# Fitting an antibody to a SnoaL-like domain-containing protein

A surface that mixes hydrophobic side chains, amides and charges poses a chemical problem: covering it displaces water, and any polar group buried along the way needs a new partner. The site on this target, a SnoaL-like domain-containing protein from Pseudomonadota, was such a surface.

Target sequence: MRGLCYEKLFDNIDRKRMEDFLSFLTEDIKLSIANNPAASGKEEVRTIVGAFWQTINGLKHHIHHVIESDDYVVFESLVTYTRLDQKEVSVPCATIIKLRHELISEWRIYVDASPVFSAA

Starting antibody Fv: VH: EVKLLESGGGLVKPGGSLKLSCTASGIDIEDFILSWVRQIPEKRLEWVASIDVEGATSYPDSVAGRFTISRDNVRNILYLQMSSLRSEDTALYYCARIGGFNYWGQGTLVTVSS VL: DIVMTQAAFSNPVTLGTSASISCRSTKSLKLNPFLNGLYWYLQKPGQSPQLLIYQLSIRASGVPNRFSSSGSGTDFTLRISRVEAEDVGVYYCAQVTYDHATFGGGTKLEIK

The predicted pose of the binder on its target:
Amino acid sequence: MRGLCYEKLFDNIDRKRMEDFLSFLTEDIKLSIANNPAASGKEEVRTIVGAFWQTINGLKHHIHHVIESDDYVVFESLVTYTRLDQKEVSVPCATIIKLRHELISEWRIYVDASPVFSAA
Amino acid sequence: EVKLLESGGGLVKPGGSLKLSCTASGIDIEDFILSWVRQIPEKRLEWVASIDVEGATSYPDSVAGRFTISRDNVRNILYLQMSSLRSEDTALYYCARIGGFNYWGQGTLVTVSS
Amino acid sequence: DIVMTQAAFSNPVTLGTSASISCRSTKSLKLNPFLNGLYWYLQKPGQSPQLLIYQLSIRASGVPNRFSSSGSGTDFTLRISRVEAEDVGVYYCAQVTYDHATFGGGTKLEIK
């Protein structure tokens, strides 16, 4: 059993708890969303994630499967977003994390997020 | 419906103190990032404080060390404690629910004058 | 720190015609291909500010489709395609981040 609690991790994200979320990460974290360039280090992650959180009224991860192999964990999920225009959008998402000493050193999000950002 | 109502504004001398309140209904303030934004009459809007869901606070340099944002989650009230007030702090003070600053109160006027 | 710059007044417009409001930032607000920190607010006379546009081009709830916004990383334009009397007010652009906003000085829309 790893020391990382996946339910607490995603609960912190779903509740937009920035400092608790960042506490799961190494100082040299690499975080990427789809084809976008990776954010390097906690301050870049704060900037990117925080800007995204400002674009939505809410999010909820519905984790369907968790696959652990060596230092990697893969989450198969459906993520439901509530946009600032009040529309709800659900998209399938795959998240790959790499662990180092029970902290996350890589966080790769594979998602087509275009419905979250499309014009109404 | 979300409603935010500011109160506690008034006239105060330079160097004085004042505590603003924002009473919220239709949301639980503990679930959101909340802010104070001020507006000098007929002029620009200026962010002056935020508190996040974890209680972490942020301030611009113009008010850091003089203003303190806090909240009472039980009473659903946001506060702004202002001290060492200056004439340039004279403004209409709004509370705003974070989510792109998409909910605003009506504002409460603070006047700092000799 | 980012400075957001707007002209204080738009060119006066006739009701039913188009208006454009410009905004410029000192640093790029484009964070990646999908994220942009540019927001627009309207303050009607005697009212609080209200959100019009978020993330450069997405209309907030209840905002008519005659409002649109486009731009680059540092240069932005809000367009109102059929100006109505109720559109009178001051339009603010802003950079919005996790926990704060930096507002432009506001542009007052005038009708002939």
């Amino acid at each position: 059993m790893r020391g990382l609690c996946y339910e607490k991790l995603f609960d912190n994200i779903d509740r937009k708890r920035m400092e608790d979320f960042l506490s799961f990460l190494t100082e040299d974290i690499k975080l990427s969303i789809a084809n976008n360039p990776a954010a390097s280090g906690k301050e870049e992650v704060r900037t990117i994630v925080g800007a995204f959180w400002q674009t939505i009224n809410g999010l909820k991860h519905h984790i369907h499967h968790v696959i652990e192999s060596d230092d990697y964990v893969v989450f198969e999920s459906l993520v439901t977003y509530t946009r600032l225009d009040q529309k709800e959008v659900s998209v399938p998402c795959a998240t790959i994390i790499k662990l180092r000493h029970e902290l996350i050193s890589e966080w790769r999000i594979y998602v087509d997020a275009s419905p979250v950002f499309s014009a109404a | 419906e979300v409603k935010l109502l500011e109160s506690g504004g008034g006239l105060v001398k330079p160097g004085g103190s004042l505590k603003l309140s924002c009473t919220a209904s239709g949301i639980d303030i503990e679930d959101f990032i909340l802010s104070w934004v001020r507006q000098i009459p007929e002029k620009r809007l200026e962010w002056v404080a935020s508190i996040d869901v974890e209680g972490a606070t942020s301030y611009p340099d113009s008010v850091a060390g003089r203003f303190t944002i806090s909240r009472d989650n039980v009473r659903n009230i946001l506060y702004l404690q202002m001290s060492s007030l200056r004439s340039e702090d004279t403004a209409l003070y709004y509370c705003a629910r974070i989510g792109g600053f998409n909910y605003w109160g009506q504002g409460t006027l603070v006047t700092v004058s000799s | 720190d980012i400075v957001m710059t707007q002209a204080a007044f738009s060119n006066p417009v006739t009701l039913g015609t188009s208006a454009s409001i410009s905004c410029r930032s000192t640093k790029s607000l484009k964070l990646n291909p999908f994220l942009n920190g540019l927001y627009w607010y309207l303050q009607k006379p005697g009212q609080s500010p209200q959100l019009l546009i978020y993330q450069l081009s997405i209309r907030a709830s209840g905002v008519p489709n005659r409002f649109s916004s486009s731009g680059s990383g540092t240069d932005f334009t809000l367009r109102i395609s059929r100006v109505e009397a109720e559109d009178v007010g001051v339009y603010y652009c802003a950079q919005v981040t996790y926990d704060h906003a930096t507002f432009g000085g506001g542009t007052k829309l005038e009708i002939k």

All structures, and every verdict on whether binding rose, fell or held steady, were computed rather than measured. Each mutant was built on and compared with the baseline, the best design at that point. Antibody residues carry VH or VL and are numbered sequentially along each chain; residues without a chain label belong to the target.

## 1. VH p.Arg97Lys

Binding was modelled for VH p.Arg97Lys, and the mutation helped. At the base of CDR-H3, arginine and lysine each hydrogen-bonded to target Asn57 and carried a positive charge, so the contacts did not explain the gain. The lysine entered the baseline.

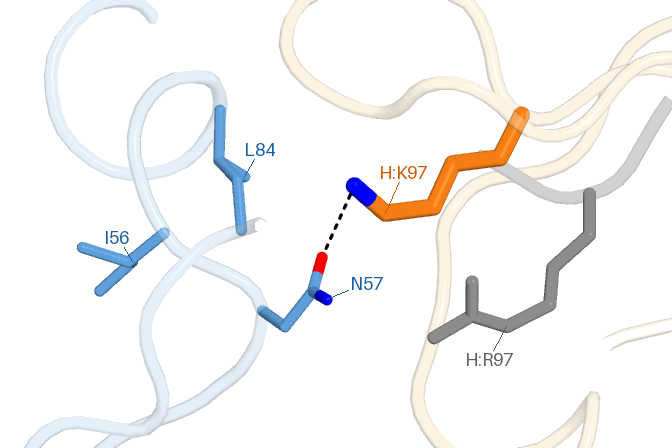
VH p.Arg97Lys near target Ile56, Asn57 and Leu84, with the old side chain gray, the new one orange and target residues blue. These views use one predicted model apiece and draw its polar contacts as dashes; only those that persist from model to model count as bonds in the text.

## 2. VH p.Glu54Gln + VL p.Asn32Gln

The predicted interface for VH p.Glu54Gln + VL p.Asn32Gln was better than the baseline's. In CDR-H2, VH Glu54 had placed a negative charge near target Asp20. Glutamine kept the hydrogen bonds to the backbone of Met18, Glu19 and Asp20 and added one to the Asp20 side chain.

In CDR-L1, the longer VL Gln32 traded contact with Asn36 for packing against Ile48 and a hydrogen bond to the Pro37 backbone. Relieved repulsion and extra reach were both plausible causes, and both mutations were kept.

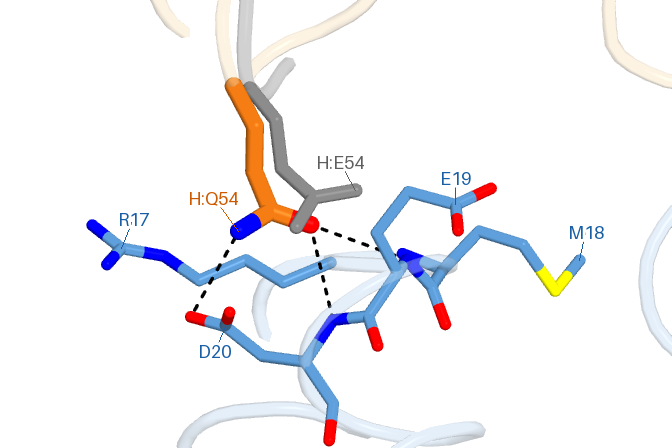
VH p.Glu54Gln beside target Arg17, Met18, Glu19 and Asp20.

## 3. VH p.Ile98Tyr + VL p.Val96Met

With VH p.Ile98Tyr + VL p.Val96Met, the complex was predicted to form about as readily as before. The CDR-H3 tyrosine rested against target Gln54, which isoleucine had only grazed, while the CDR-L3 methionine gave up most of valine's contact there. Nearby hydrogen bonds were both gained and lost, suggesting an even trade. The baseline stood.

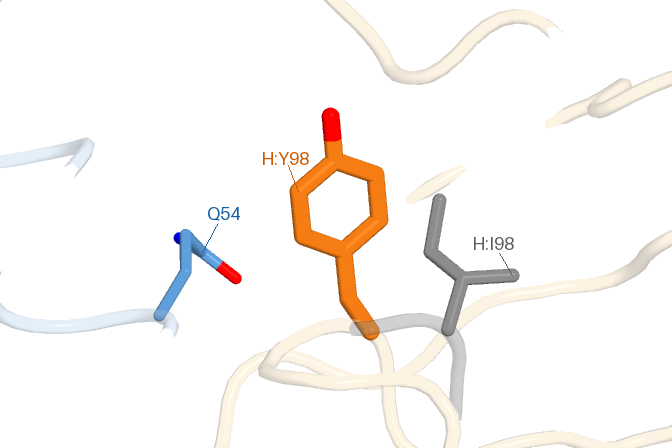
VH p.Ile98Tyr beside target Gln54.

## 4. VL p.Phe34Val + VL p.Ile58Val

VL p.Phe34Val + VL p.Ile58Val brought no clear change in predicted binding. Losing the CDR-L1 ring removed packing against Ile33 and most contact with Asn36. In CDR-L2, either side chain merely brushed Phe117. New contacts, including VL Tyr54 against Phe117, may have compensated. Neither mutation was kept.

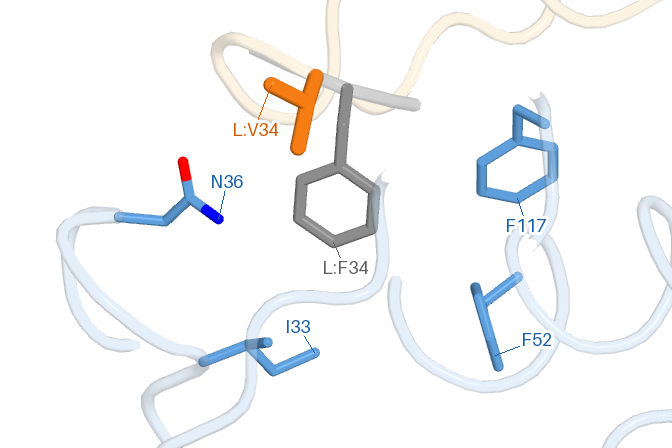
VL p.Phe34Val among target Ile33, Asn36, Phe52 and Phe117.

## 5. VL p.Tyr54Trp + VL p.Thr97Tyr

With VL p.Tyr54Trp + VL p.Thr97Tyr, the antibody's predicted hold loosened. The framework tryptophan added Thr55 and Phe117 to the existing Leu84 contact. The CDR-L3 tyrosine kept its backbone hydrogen bond to target Gln54 and gained a bond to Thr47. These added contacts did not explain the decline, and the pair was dropped.

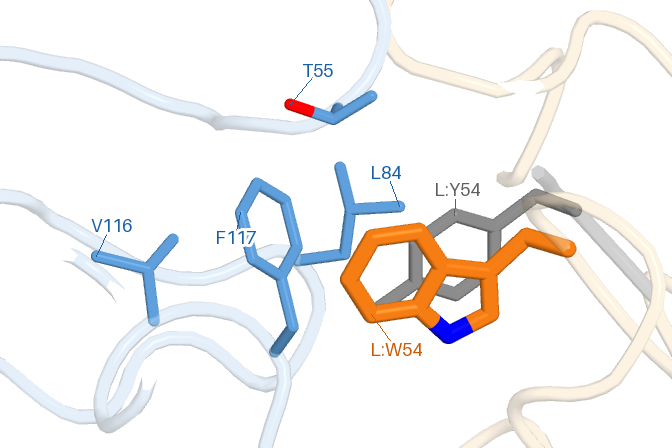
VL p.Tyr54Trp near target Thr55, Leu84 and Phe117.

## 6. VH p.Gln54Lys + VL p.Gln32Arg

Binding was computed for VH p.Gln54Lys + VL p.Gln32Arg, and the pair hurt it. Both formed salt bridges, VH Lys54 with Asp20 and VL Arg32 with Glu44. However, lysine lost glutamine's hydrogen bonds to the backbone of Met18, Glu19 and Asp20, and neighbouring CDR-L1 residues lost packing. Salt bridges exposed to water often contribute little, and these may not have repaid the losses. Both glutamines stayed.

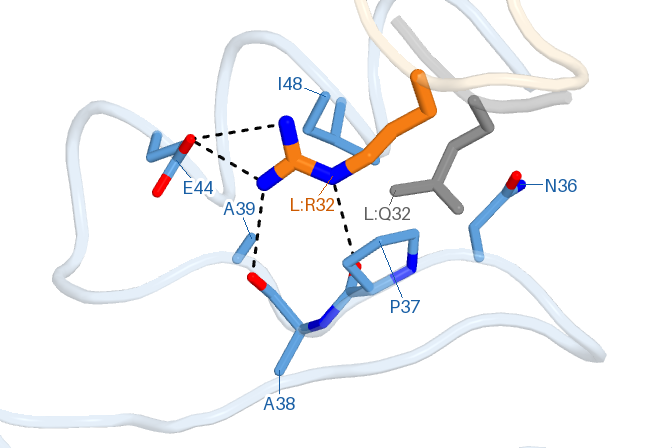
VL p.Gln32Arg near target Asn36, Pro37, Ala38, Glu44 and Ile48.

## 7. VH p.Ile33Leu + VL p.Leu31Val

The modelled interface for VH p.Ile33Leu + VL p.Leu31Val was about as good as the baseline's. The CDR-H1 leucine skimmed target Gln54, where isoleucine had made no stable contact. VL Val31 kept the Thr47 contact and added Ile48 and Ala51, without evident benefit. Neither conservative swap was retained.

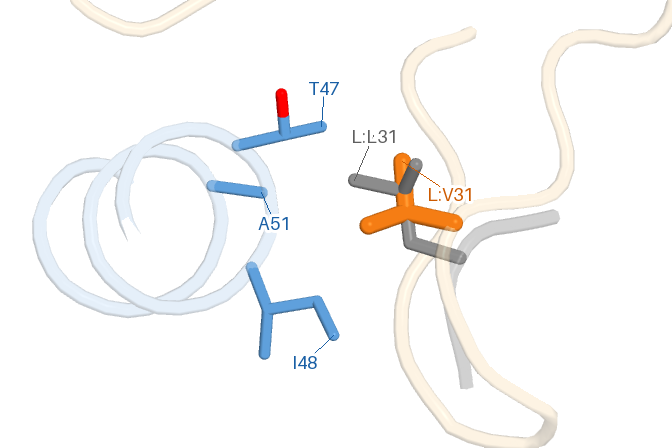
VL p.Leu31Val beside target Thr47, Ile48 and Ala51.

## 8. VH p.Phe101Asn + VL p.Pro33Glu

After VH p.Phe101Asn + VL p.Pro33Glu, the complex was expected to form roughly as readily. In CDR-H3, packing against Asn57 and Gln86 gave way to a hydrogen bond with Asn57. In CDR-L1, proline's contacts with Asn36 and Pro37 became a backbone hydrogen bond to Asn36. Polar gains apparently balanced the losses, and the baseline remained.

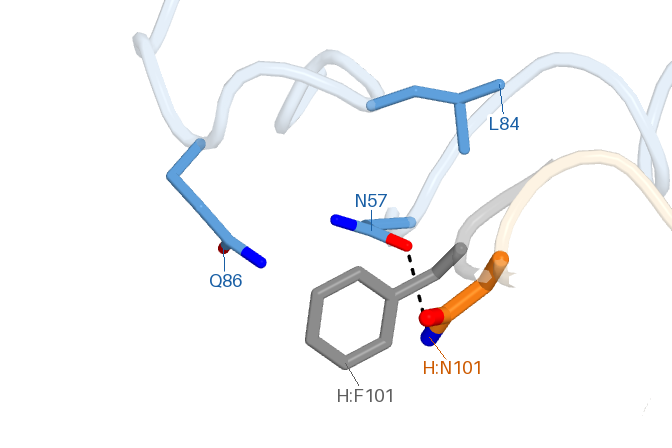
VH p.Phe101Asn near target Asn57, Leu84 and Gln86.

## 9. VL p.Gly37Val + VL p.Val96Leu

VL p.Gly37Val + VL p.Val96Leu made a better predicted binder. Locally, little changed: VL Val37 in CDR-L1 gained a faint contact with Ala51, and VL Leu96 lay against target Gln54 as valine had. In CDR-H3, however, VH Ile98 now packed against target Gln54, the VH Gly99 backbone hydrogen-bonded to it, and VH Asn102 bonded to Asn57. The added bulk may have repositioned that loop. Both mutations were carried forward.

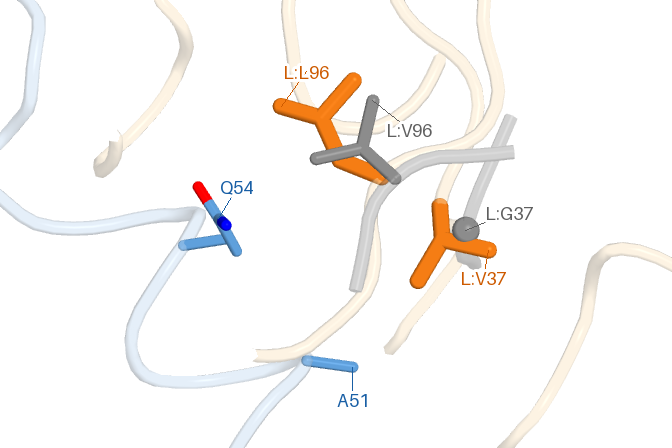
VL p.Gly37Val + VL p.Val96Leu beside target Ala51 and Gln54.

## 10. VH p.Gly99Ser + VH p.Phe101Arg + VL p.Ala60Tyr

With VH p.Gly99Ser + VH p.Phe101Arg + VL p.Ala60Tyr, the modelled hold was essentially unchanged. Serine replaced glycine's backbone hydrogen bond to target Gln54 with its own. From previously unengaged positions, VH Arg101 reached Asn57, Leu84 and Gln86, and VL Tyr60 in CDR-L2 met Leu84. Other CDR-H3 contacts with target Gln54 and Asn57 disappeared, perhaps cancelling the gains. None was kept.

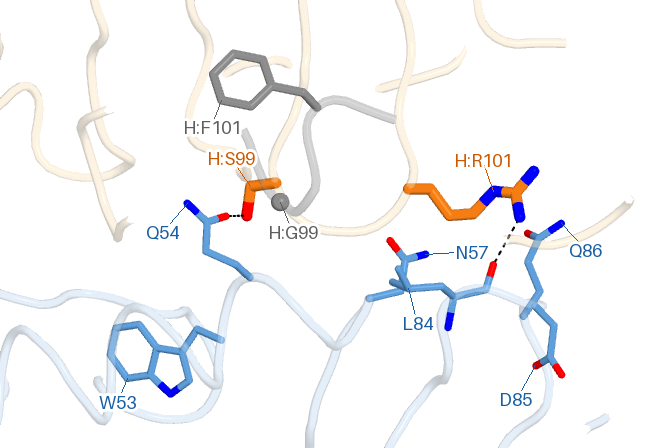
VH p.Gly99Ser + VH p.Phe101Arg near target Gln54, Asn57, Leu84 and Gln86, with the old binder overlaid on the new pose.

## 11. VH p.Ile98Leu + VH p.Phe101Arg

Binding was modelled for VH p.Ile98Leu + VH p.Phe101Arg, which neither helped nor hurt appreciably. Arginine engaged Asn57 and Gln86, and VL Asp99 gained a salt bridge with Arg46. Against that, leucine lost isoleucine's packing with target Gln54, and CDR-H3 again shed hydrogen bonds. The baseline stood.

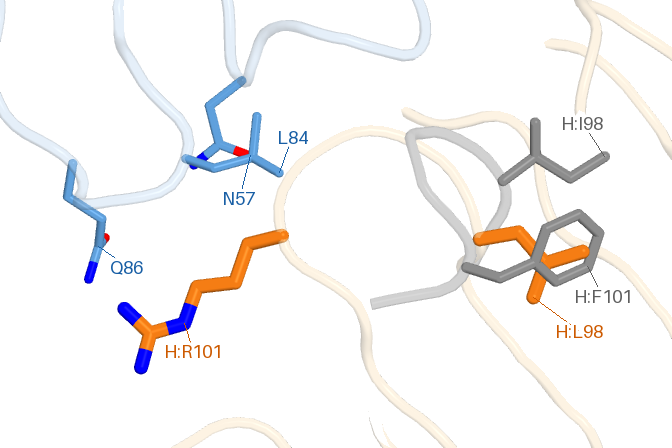
VH p.Ile98Leu + VH p.Phe101Arg near target Asn57, Leu84 and Gln86, with the old binder overlaid on the new pose.

## 12. VH p.Ala56Ile + VH p.Phe101Arg + VL p.Phe34Trp

The computed interface for VH p.Ala56Ile + VH p.Phe101Arg + VL p.Phe34Trp surpassed the baseline's. The larger ring of VL Trp34 kept Ile33, Asn36 and Phe117 while adding Ile48 and Phe52. VH Ile56 in CDR-H2 reached Glu19, which alanine had not, and VH Arg101 again engaged Asn57 and Gln86.

Because earlier mutants containing this arginine had been neutral, the other new packing seemed the likelier cause, although no mutation was isolated. All three joined the baseline.

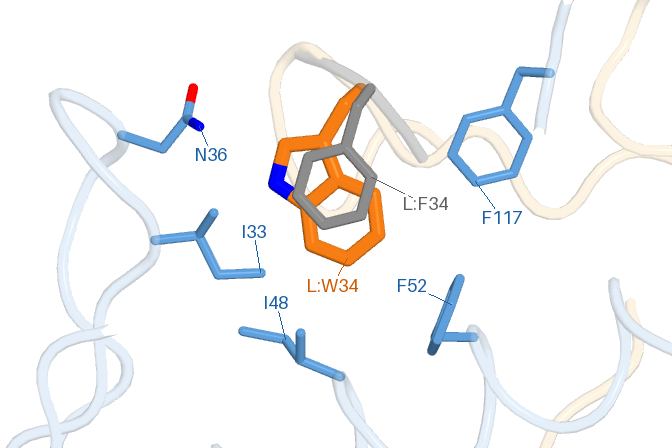
VL p.Phe34Trp among target Ile33, Asn36, Ile48, Phe52 and Phe117.

## 13. VL p.Leu31Trp + VL p.Tyr54Ser

After VL p.Leu31Trp + VL p.Tyr54Ser, the complex was predicted to form less readily. Tryptophan made fuller contact with Thr47 and Ala51 than leucine had, but serine scarcely reached Leu84, and VL Leu35 lost Phe52. Either the missing framework ring or a disturbed CDR-L1 could have been responsible. Both mutations were discarded.

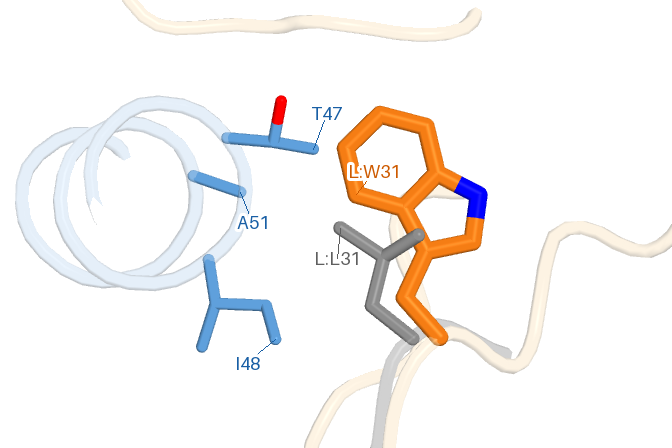
VL p.Leu31Trp beside target Thr47, Ile48 and Ala51.

## 14. VH p.Lys97Ile + VL p.Leu35Ser

VH p.Lys97Ile + VL p.Leu35Ser made a far worse predicted binder. VL Leu35 in CDR-L1 had nestled against Ile48, Ala51 and Phe52, whereas serine offered only a hydrogen bond to the Ile48 backbone. VH Ile97 lost lysine's charge and its now marginal contact with Asn57. Uncovering the hydrophobic patch was probably costly, but the VH position had also mattered in mutant 1. Neither was kept.

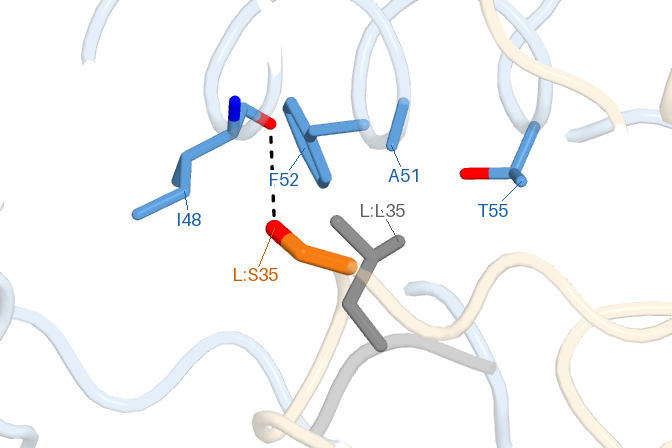
VL p.Leu35Ser near target Ile48, Ala51, Phe52 and Thr55.

## 15. VL p.Leu35Val + VL p.Ser61His

With VL p.Leu35Val + VL p.Ser61His, the predicted grip weakened. The CDR-L2 histidine lay against Asp85, as serine had. Valine kept Ala51 but lost Ile48 and Phe52, and adjacent VL Trp34 lost Asn36 and Ile48. This suggested that the patch required leucine's reach as well as its hydrophobicity. The baseline was retained.

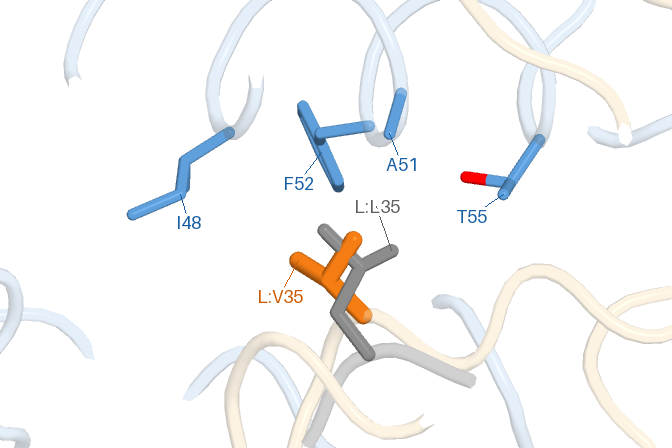
VL p.Leu35Val near target Ile48, Ala51, Phe52 and Thr55.

## 16. VL p.Tyr39Phe + VL p.Ile58Leu

Binding was computed for VL p.Tyr39Phe + VL p.Ile58Leu, which made little difference. With or without its hydroxyl, the CDR-L1 ring only brushed target Gln54 and Thr55, and leucine met Phe117 as isoleucine had. Neither mutation was adopted.

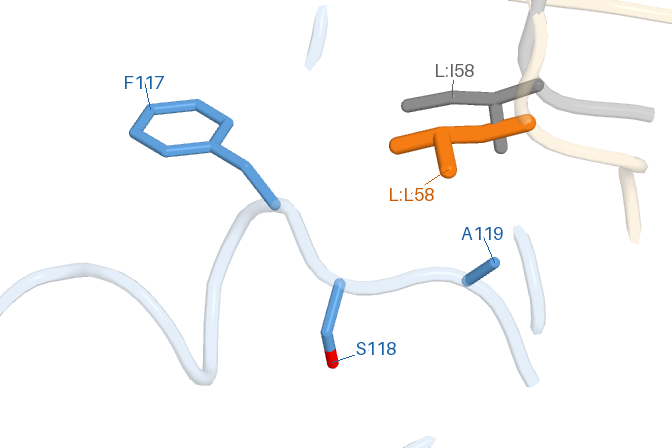
VL p.Ile58Leu beside target Phe117, Ser118 and Ala119.

## The resulting design and the target's preferences

Mutant 12 was the best overall, with far better predicted binding than the starting antibody. It carried p.Glu54Gln + p.Ala56Ile + p.Arg97Lys + p.Phe101Arg in VH, and p.Asn32Gln + p.Phe34Trp + p.Gly37Val + p.Val96Leu in VL.

Final sequence: VH: EVKLLESGGGLVKPGGSLKLSCTASGIDIEDFILSWVRQIPEKRLEWVASIDVQGITSYPDSVAGRFTISRDNVRNILYLQMSSLRSEDTALYYCAKIGGRNYWGQGTLVTVSS VL: DIVMTQAAFSNPVTLGTSASISCRSTKSLKLQPWLNVLYWYLQKPGQSPQLLIYQLSIRASGVPNRFSSSGSGTDFTLRISRVEAEDVGVYYCAQLTYDHATFGGGTKLEIK

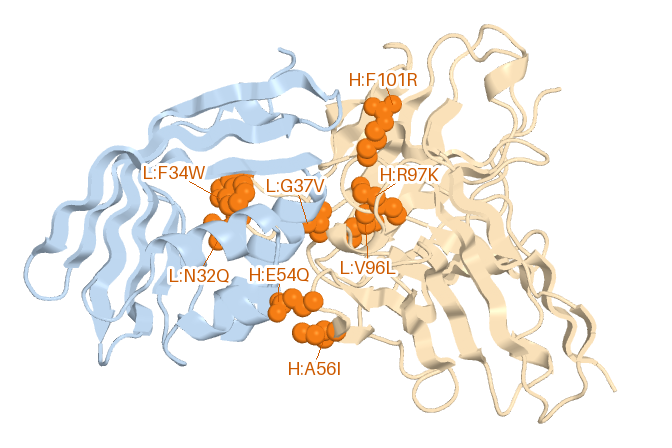
The final complex, with the target pale blue, the binder pale orange and side chains that differ from the start as orange spheres.

The predictions favored large hydrophobic side chains, VL Trp34 and VL Leu35, over the target patch formed by Ile33, Ile48, Ala51, Phe52 and Phe117. They favored neutral amides where target backbone was available: VH Gln54 beside acidic Glu19 and Asp20, and VL Gln32 at Pro37. The backbones of CDR-H3 and CDR-L3 held target Gln54, the VH Arg101 backbone bonded to Asn57, and VL Tyr54 covered Leu84. Only the preference for lysine over arginine at VH position 97 was tested alone.

The combined mutants argued against shortening VL Leu35, replacing VL Tyr54 with serine or tryptophan, and trading backbone hydrogen bonds for salt bridges. Extra contacts alone did not reliably improve predicted binding, so each was best weighed against what the neighbouring residues gave up.